# Reading a nanobody interface, one candidate at a time

The target is a DUF2380 domain-containing protein from Aurantimonas.

Target sequence: MSRSSSNTRLRTLVLIVAAGLGFGTPAGAAQSRIALADIYYLDTSGEPGERTAEHAARTKLFQSVLGEELERDGAFAVEPLACGRPDCSIGAISVEDAVEAARRSGADYVLLGAIQKISTLIGTGRIDVIEIATKQDVVSRVLSFRGDTDDAFRRAAEFAARSVAGAGLGRGKASPDAVTPAPKP

Starting nanobody, numbered sequentially along its chain: EVQLVESGGGLVQPGGSLTLSCAASGFSSSNYFMAWYRQAPGKKRELVAGIVSGLFIFYMDSVKGRFTISRDNAKNSVYLQMNSLRAEDTAVYYCAATKGPGGVVKRSDLYWGQGTLVTVSS

Folding the sequences together gives this model.
Amino acid sequence: MSRSSSNTRLRTLVLIVAAGLGFGTPAGAAQSRIALADIYYLDTSGEPGERTAEHAARTKLFQSVLGEELERDGAFAVEPLACGRPDCSIGAISVEDAVEAARRSGADYVLLGAIQKISTLIGTGRIDVIEIATKQDVVSRVLSFRGDTDDAFRRAAEFAARSVAGAGLGRGKASPDAVTPAPKP
Amino acid sequence: EVQLVESGGGLVQPGGSLTLSCAASGFSSSNYFMAWYRQAPGKKRELVAGIVSGLFIFYMDSVKGRFTISRDNAKNSVYLQMNSLRAEDTAVYYCAATKGPGGVVKRSDLYWGQGTLVTVSS
Repeated sequence: MSRSSSNTRLRTLVLIVAAGLGFGTPAGAAQSRIALADIYYLDTSGEPGERTAEHAARTKLFQSVLGEELERDGAFAVEPLACGRPDCSIGAISVEDAVEAARRSGADYVLLGAIQKISTLIGTGRIDVIEIATKQDVVSRVLSFRGDTDDAFRRAAEFAARSVAGAGLGRGKASPDAVTPAPKP
Repeated sequence: EVQLVESGGGLVQPGGSLTLSCAASGFSSSNYFMAWYRQAPGKKRELVAGIVSGLFIFYMDSVKGRFTISRDNAKNSVYLQMNSLRAEDTAVYYCAATKGPGGVVKRSDLYWGQGTLVTVSS
């Protein structure tokens, strides 16, 4: 008789769990999502004259080229960071707030960046990619700008994108070979 | 009222060390560009080290590897650890901070401290 029905329940549970797993799970995780923060621009050169609009335009060029290059190979979906403010750069919001805003938008990473004009002809910059799930800095890259020109900003953005694309994202580790002059312990 | 107060300057021998401190008040400095500048007699004020959000750090070339900038957000303070000091490091050191968020910041838009004197001499 019917006393064996509890063993049947165990097998029935396995069937129900298998049906619940659905092999049609969307492959959305196959393309990682990057929230791209606004790039902070700092002019410490001491160069006379008002060049605010020119530098803002070049910063937007850098952001545009960076986003396009990150998407070009199909490795990433890139969206602007939505932080609830007009300026979502690290000069206006904290790294913690940037990470939280990226998490709420469903991003896997947030890309943060800054550019500094050092002299009339020389700039430097940095980008960092933070993995949202671990809060680890997984890519850190120093950029050089040889000229205050559109071409210099385009080339720096292309280099930054290649560095991110080549970093093996998804390993769960911070980038151990960053070349940036990092804060010392 | 916004204030930046430097301390820790003094007289040291070549090869010595000092720690400069900058206490900020009247604003939360955690999101702002903060920096150390220095001015030697007869020279322009120049950036020594800068920090944004504790993550983005910039140094002038001549101090890389010798100086370390850091920030303590709980104390609303920025520090400059200066090691292997040289006579050429003699200057008044100023703490600076941006007056607000933005994508472009000019030197004229900085808050400044009063400065602290560092003298490196035998």

All structures and outcomes here are computed predictions, and none has been measured.

## CDR3 and CDR1

Q: Does mutating binder arginine 107 to isoleucine, in CDR3, make a better binder?

A: Yes, it is predicted better and becomes the incumbent, the design that candidates build on. Neither residue holds a steady target contact, so the cause is unclear, although binder Val105 gains packing against target Thr44.

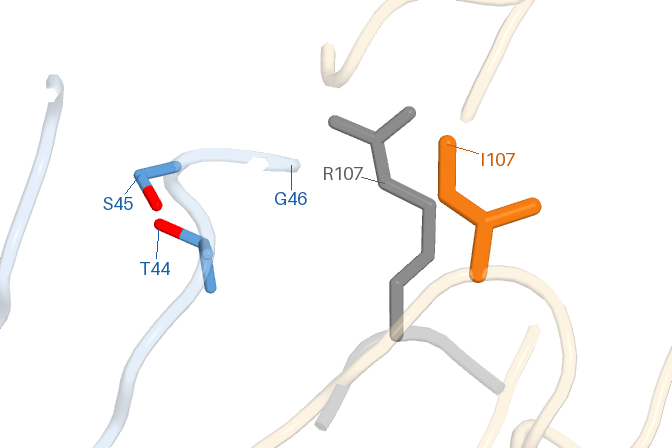
Arginine 107 to isoleucine near target Thr44, Ser45 and Gly46, with the old side chain gray, the new orange and target residues blue. The close-ups each come from a single predicted structure, whose polar contacts are dashed; the text goes by what most predictions agree on, which may be fewer bonds.

Q: After mutating valine 104 to isoleucine in CDR3, how well does the nanobody bind?

A: It is expected to bind about as well, so valine stays. Valine touches target Asp43 and Thr52, while isoleucine touches Tyr41, Thr52 and Ala56, apparently an even trade.

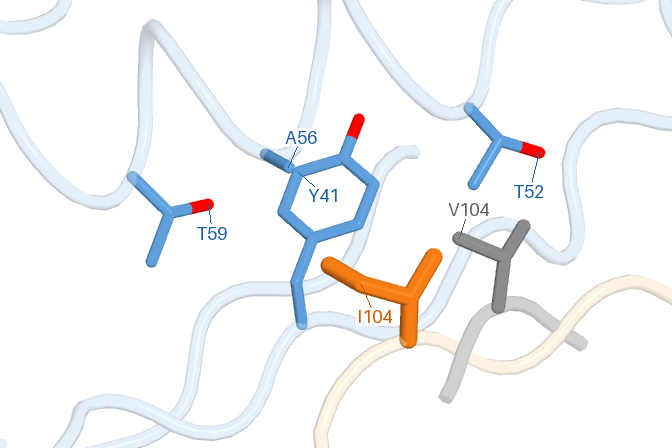
Valine 104 to isoleucine near target Tyr41, Thr52 and Ala56, with the old binder overlaid on the new pose.

Q: Is the CDR1 candidate with tyrosine 32 to arginine and phenylalanine 33 to leucine predicted to bind better?

A: Yes, predicted better, and both are kept. Arg32 grazes target Gly91, where tyrosine had no steady contact. The smaller Leu33 keeps target Leu42 but releases Thr44. The nanobody shifts, bringing its Phe56 against target Tyr40 and its Val104 against target Tyr41. This reseating may help, but neither mutation can be credited alone.

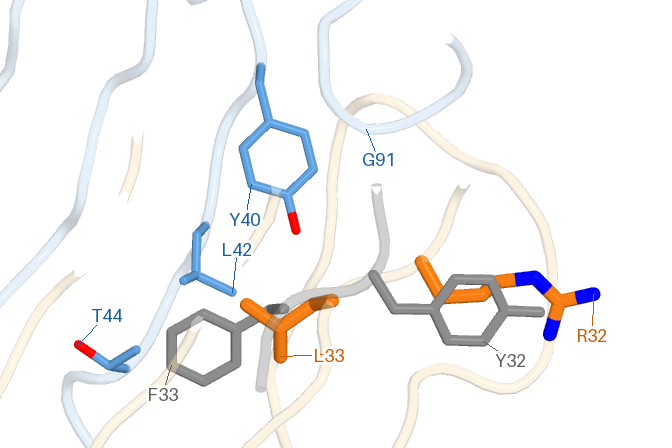
Tyrosine 32 to arginine and phenylalanine 33 to leucine near target Tyr40, Leu42, Thr44 and Gly91.

Q: Does lysine 106 to threonine, in CDR3, beat the incumbent?

A: No, they are modelled as on par, and lysine stays. Threonine still packs against target Asp43 but loses hydrogen bonds to the backbone of Glu47 and Gly49, suggesting that these add little.

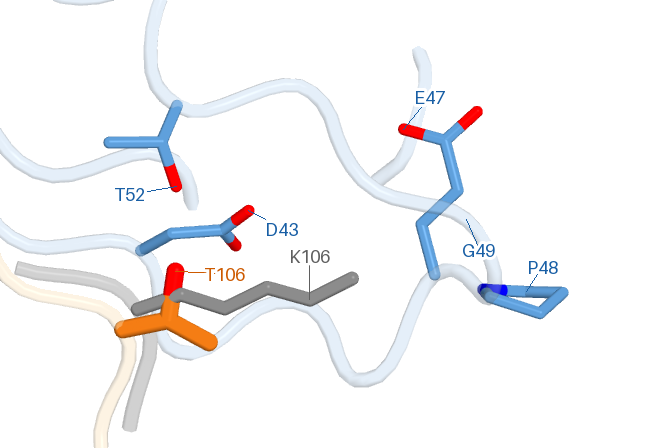
Lysine 106 to threonine near target Asp43, Glu47 and Gly49.

Q: After returning isoleucine 107 to arginine, how well does the nanobody bind?

A: Far less well, by prediction, so isoleucine stays. In the incumbent, Ile107 now rests against target Thr44 and forms a backbone hydrogen bond with Asp43. Arginine only brushes target Gly46, and binder Val105 also loses its bond to Asp43. Isoleucine favors extended backbones, which may support this pairing.

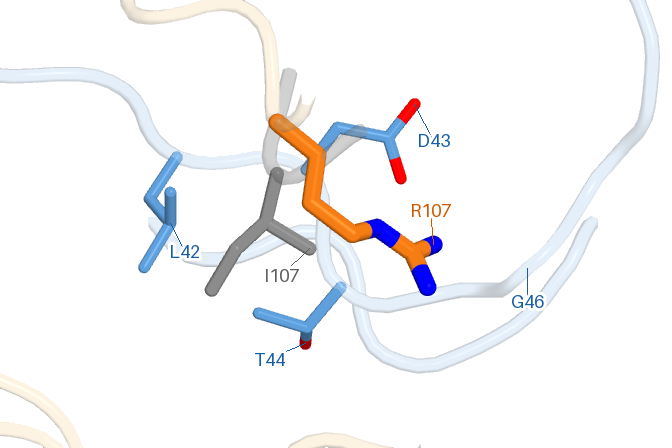
Isoleucine 107 to arginine near target Asp43, Thr44 and Gly46.

Q: Is asparagine 31 to serine in CDR1, with glycine 103 to glutamine in CDR3, predicted to improve binding?

A: Yes, predicted better, and both join the incumbent. Gln103 keeps glycine's backbone hydrogen bonds to target Tyr41 and Asp87, adds bonds to Gln63 and the Ile39 backbone, and packs against Asp38, Ile39 and Ser89. Binder Ser31 touches target Ile93 as well as Ala92. The glutamine's amide offers a plausible explanation, though the two mutations arrive together.

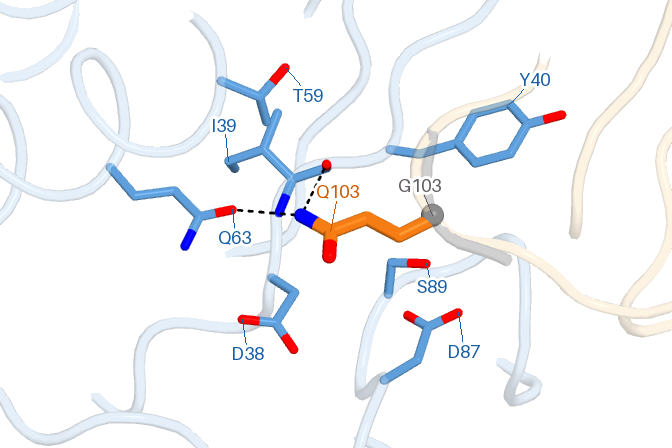
Glycine 103 to glutamine near target Asp38, Ile39, Gln63 and Asp87.

Q: Does mutating binder glutamine 103 to tyrosine improve on the incumbent?

A: No, it is predicted to bind far more poorly and is dropped. Tyrosine meets target Tyr40 and Ala56 and keeps the Tyr41 backbone bond, but loses the bonds to Ile39, Gln63 and Asp87. Ring packing seems a poor substitute for that polar network.

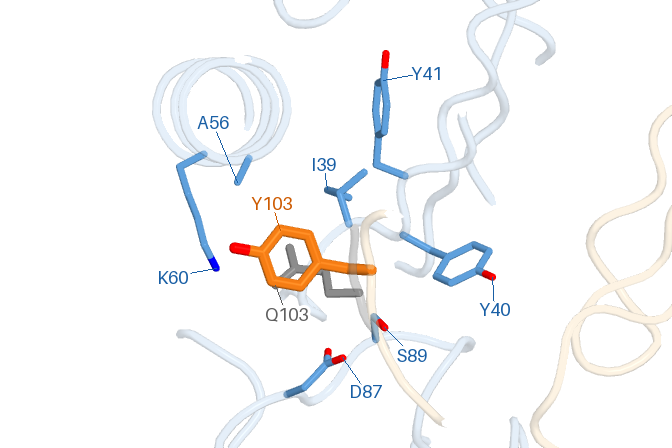
Glutamine 103 to tyrosine near target Ile39, Tyr40, Tyr41 and Ala56.

## CDR2 and the target's strands

Q: After mutating glycine 54 to valine in CDR2, how well does the nanobody bind?

A: It is expected to bind better, and valine is carried forward. Glycine has no steady contact and valine only grazes target Val95, so the effect may be indirect. Binder Phe56 gains packing with target Tyr40, Leu42 and Ile90, while binder Ser31 and Val52 give up some contacts.

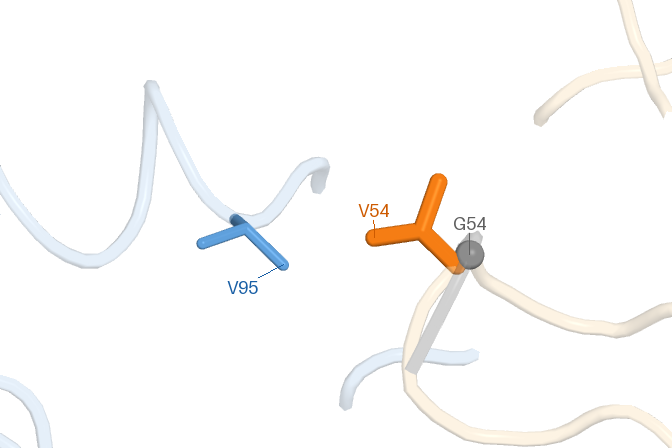
Glycine 54 to valine near target Val95.

Q: Is leucine 33 to isoleucine in CDR1, with phenylalanine 58 to histidine in CDR2, predicted to bind better?

A: No, predicted far worse, and neither is kept. Position 33 moves from target Leu42 to Tyr40, and position 58 leaves target Leu42 and Thr44 for Gln116. Withdrawing two nonpolar partners from Leu42 may be the cost.

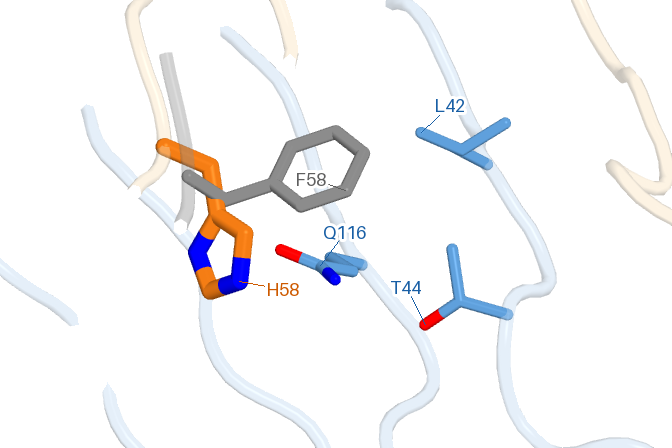
Phenylalanine 58 to histidine near target Leu42, Thr44 and Gln116.

Q: Does valine 52 to tyrosine in CDR2, with glutamine 103 to tryptophan in CDR3, make a better binder?

A: No, it is computed to be far poorer, and the incumbent stands. There, Val52 sits against target Tyr40 and binder Gln103 holds its polar network. The candidate cannot be placed reliably, so crowding by the larger rings is only a guess.

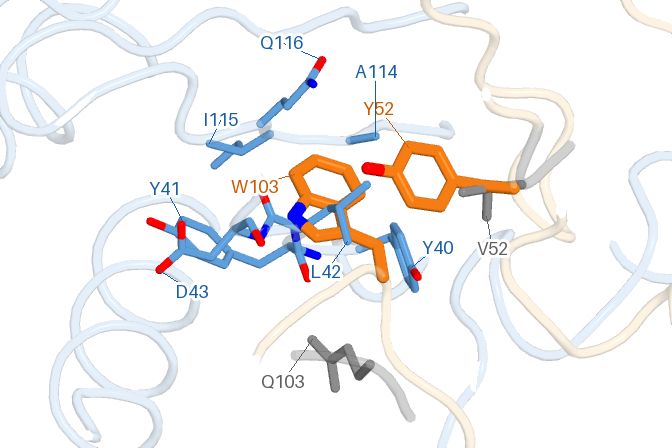
Valine 52 to tyrosine and glutamine 103 to tryptophan, overlaid on the incumbent's pose near target Tyr40, Tyr41 and Leu42.

Q: After mutating valine 52 to tyrosine and leucine 55 to tyrosine in CDR2, how well does the nanobody bind?

A: It is expected to bind far less well, so both are dropped. The incumbent's Leu55 lies against target Val95, Leu112 and Asp128, but this candidate's placement is too uncertain to compare. Tyr52, shared with the previous candidate, is a suspect, though it is not tested alone.

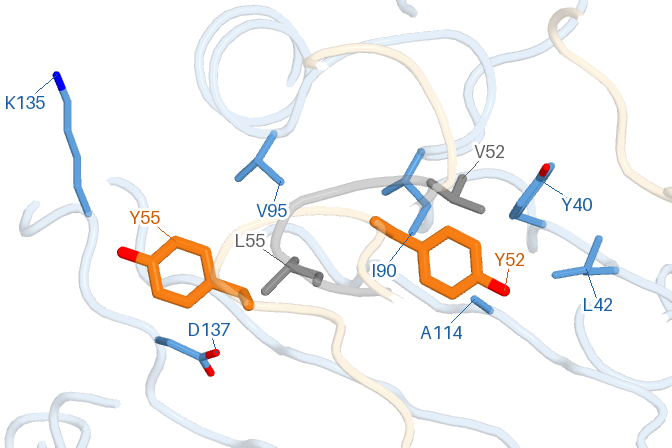
Valine 52 to tyrosine and leucine 55 to tyrosine near target Tyr40, Ile90 and Val95.

## Polar and nonpolar contacts across the loops

Q: Is the CDR3 candidate with glutamine 103 to serine predicted to be the better binder?

A: No, predicted far worse, so glutamine stays. The nanobody shifts, and position 103 pairs its backbone with target Asp43 instead of Tyr41, losing the bonds to Ile39, Gln63 and Asp87. Serine is polar but probably too short. Together with the tyrosine result, this suggests that both reach and shape matter.

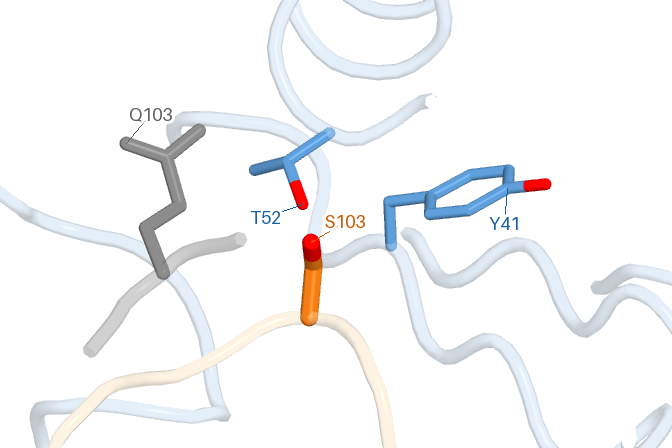
Glutamine 103 to serine near target Tyr41 and Thr52, with the old binder overlaid on the new pose.

Q: Does valine 52 to leucine with phenylalanine 56 to tyrosine, both in CDR2, beat the incumbent?

A: No, it is modelled as poorer and set aside. Leu52 adds target Ile90 and Gly91 to its Tyr40 contact. However, binder Phe56 touches target Tyr40, Leu42, Ile90, Ala114 and Gln116, and tyrosine retains only Ala114. Its hydroxyl may fit badly in this largely nonpolar patch, or the longer leucine may displace it.

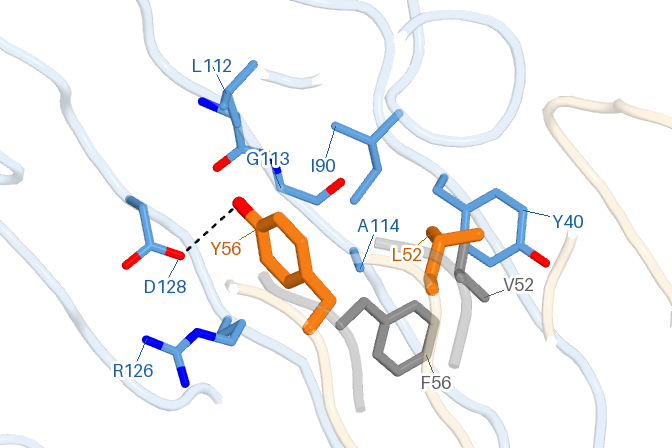
Valine 52 to leucine and phenylalanine 56 to tyrosine near target Tyr40, Ile90 and Ala114.

Q: After mutating leucine 55 to methionine and phenylalanine 58 to methionine in CDR2, how well does the nanobody bind?

A: Far less well, by prediction, so neither is kept. Met55 trades target Leu112 for Ile130, while binder Met58 keeps target Leu42 but loses Thr44. Flexible methionines may pack less snugly, though these modest changes do not fully explain so large a drop.

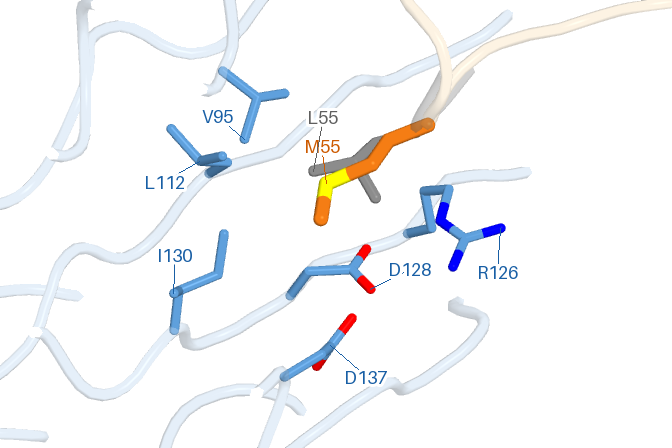
Leucine 55 to methionine near target Val95, Leu112, Asp128 and Ile130.

Q: Is arginine 32 to asparagine in CDR1, with glycine 102 to asparagine in CDR3, predicted to improve binding?

A: No, predicted far worse, and both are dropped. Position 32 has no steady contact either way. Gly102 skims target Tyr40 and Asp87, whereas asparagine bonds to Tyr40 through its backbone. The nanobody shifts, and its Gln103 loses packing with target Asp38 and the bond to Ile39. The loop may need glycine's flexibility to seat its neighbor.

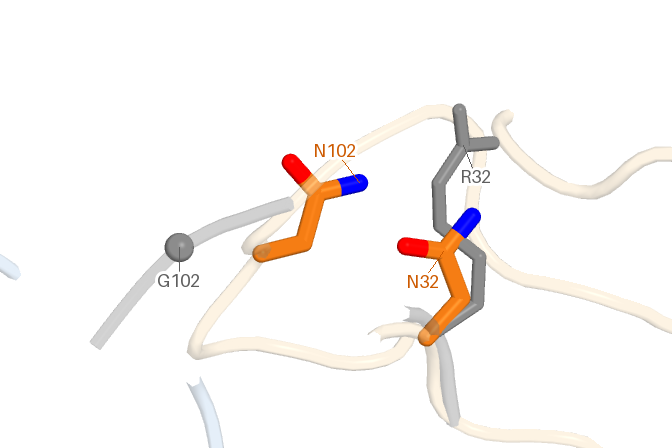
Arginine 32 to asparagine and glycine 102 to asparagine, with the old binder overlaid on the new pose and no target residue close enough to draw.

Q: Does leucine 55 to asparagine in CDR2, with valine 104 to isoleucine in CDR3, make a better binder?

A: No, it is predicted poorer, and the incumbent stands. Asn55 gains a backbone hydrogen bond to target Arg126 but leaves nonpolar Val95 and Leu112. Binder Ile104 adds target Thr59 to valine's contacts. Since isoleucine alone was neutral in an earlier incumbent, losing leucine is the likelier cause.

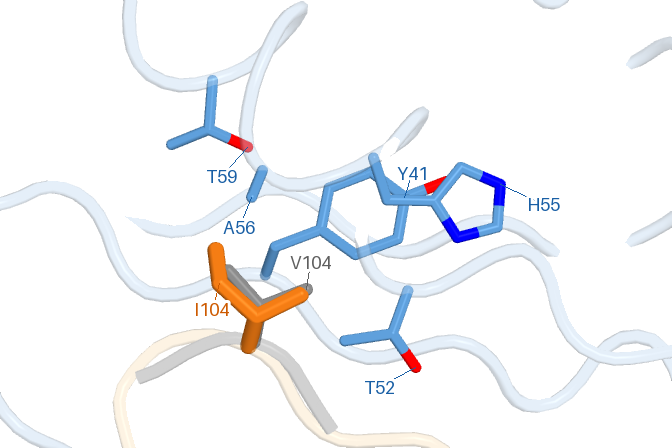
Valine 104 to isoleucine near target Tyr41, Thr52, His55, Ala56 and Thr59.

Q: After mutating serine 31 to histidine in CDR1 and phenylalanine 58 to asparagine in CDR2, how well does the nanobody bind?

A: It is expected to bind far less well, so neither is kept. Serine only brushes target Gly91, while histidine lies against Ala92, Ile93 and Ser94. Binder Asn58 exchanges packing with target Leu42 and Thr44 for a hydrogen bond to Gln116. Every candidate replacing Phe58 falls far behind, which implicates the ring, although each carries a second mutation.

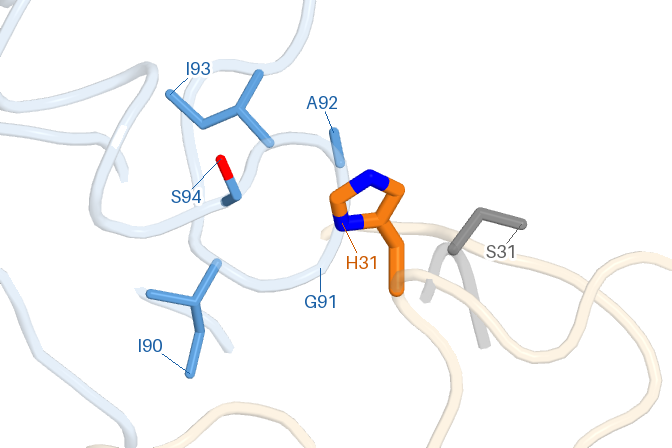
Serine 31 to histidine near target Gly91, Ala92, Ile93 and Ser94.

## The whole interface

The best design carries Ser31, Arg32, Leu33, Val54, Gln103 and Ile107, and is predicted to bind far better than the start, with a confidently modelled interface.

Its sequence: EVQLVESGGGLVQPGGSLTLSCAASGFSSSSRLMAWYRQAPGKKRELVAGIVSVLFIFYMDSVKGRFTISRDNAKNSVYLQMNSLRAEDTAVYYCAATKGPGQVVKISDLYWGQGTLVTVSS

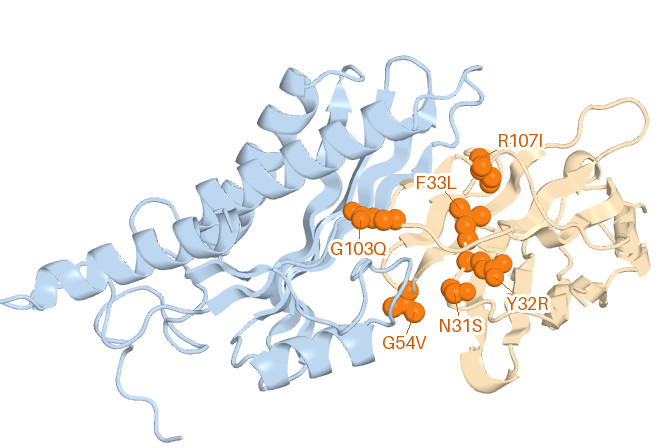
The final complex, target pale blue and binder pale orange, with side chains that differ from the start as orange spheres.

The predictions favor a CDR3 whose backbone pairs with target Tyr41 and Asp43 through binder positions 103, 105 and 107. They prefer isoleucine to arginine at 107, and glutamine at 103 to reach target Ile39 and Gln63. Binder position 104 accepts valine or isoleucine against the target's helix, and 106 accepts lysine or threonine.

Elsewhere they favor nonpolar packing: binder Leu33 and Phe58 on target Leu42, binder Val52 and Phe56 on target Tyr40, and binder Leu55 on target Val95 and Leu112, with valine preferred to glycine at binder position 54.

They disfavor tyrosine or serine at 103. On the weaker evidence of paired mutations, they also disfavor bulk at 52, more polar or flexible side chains at 55 and 58, tyrosine at 56, and asparagine in place of the binder's Gly102.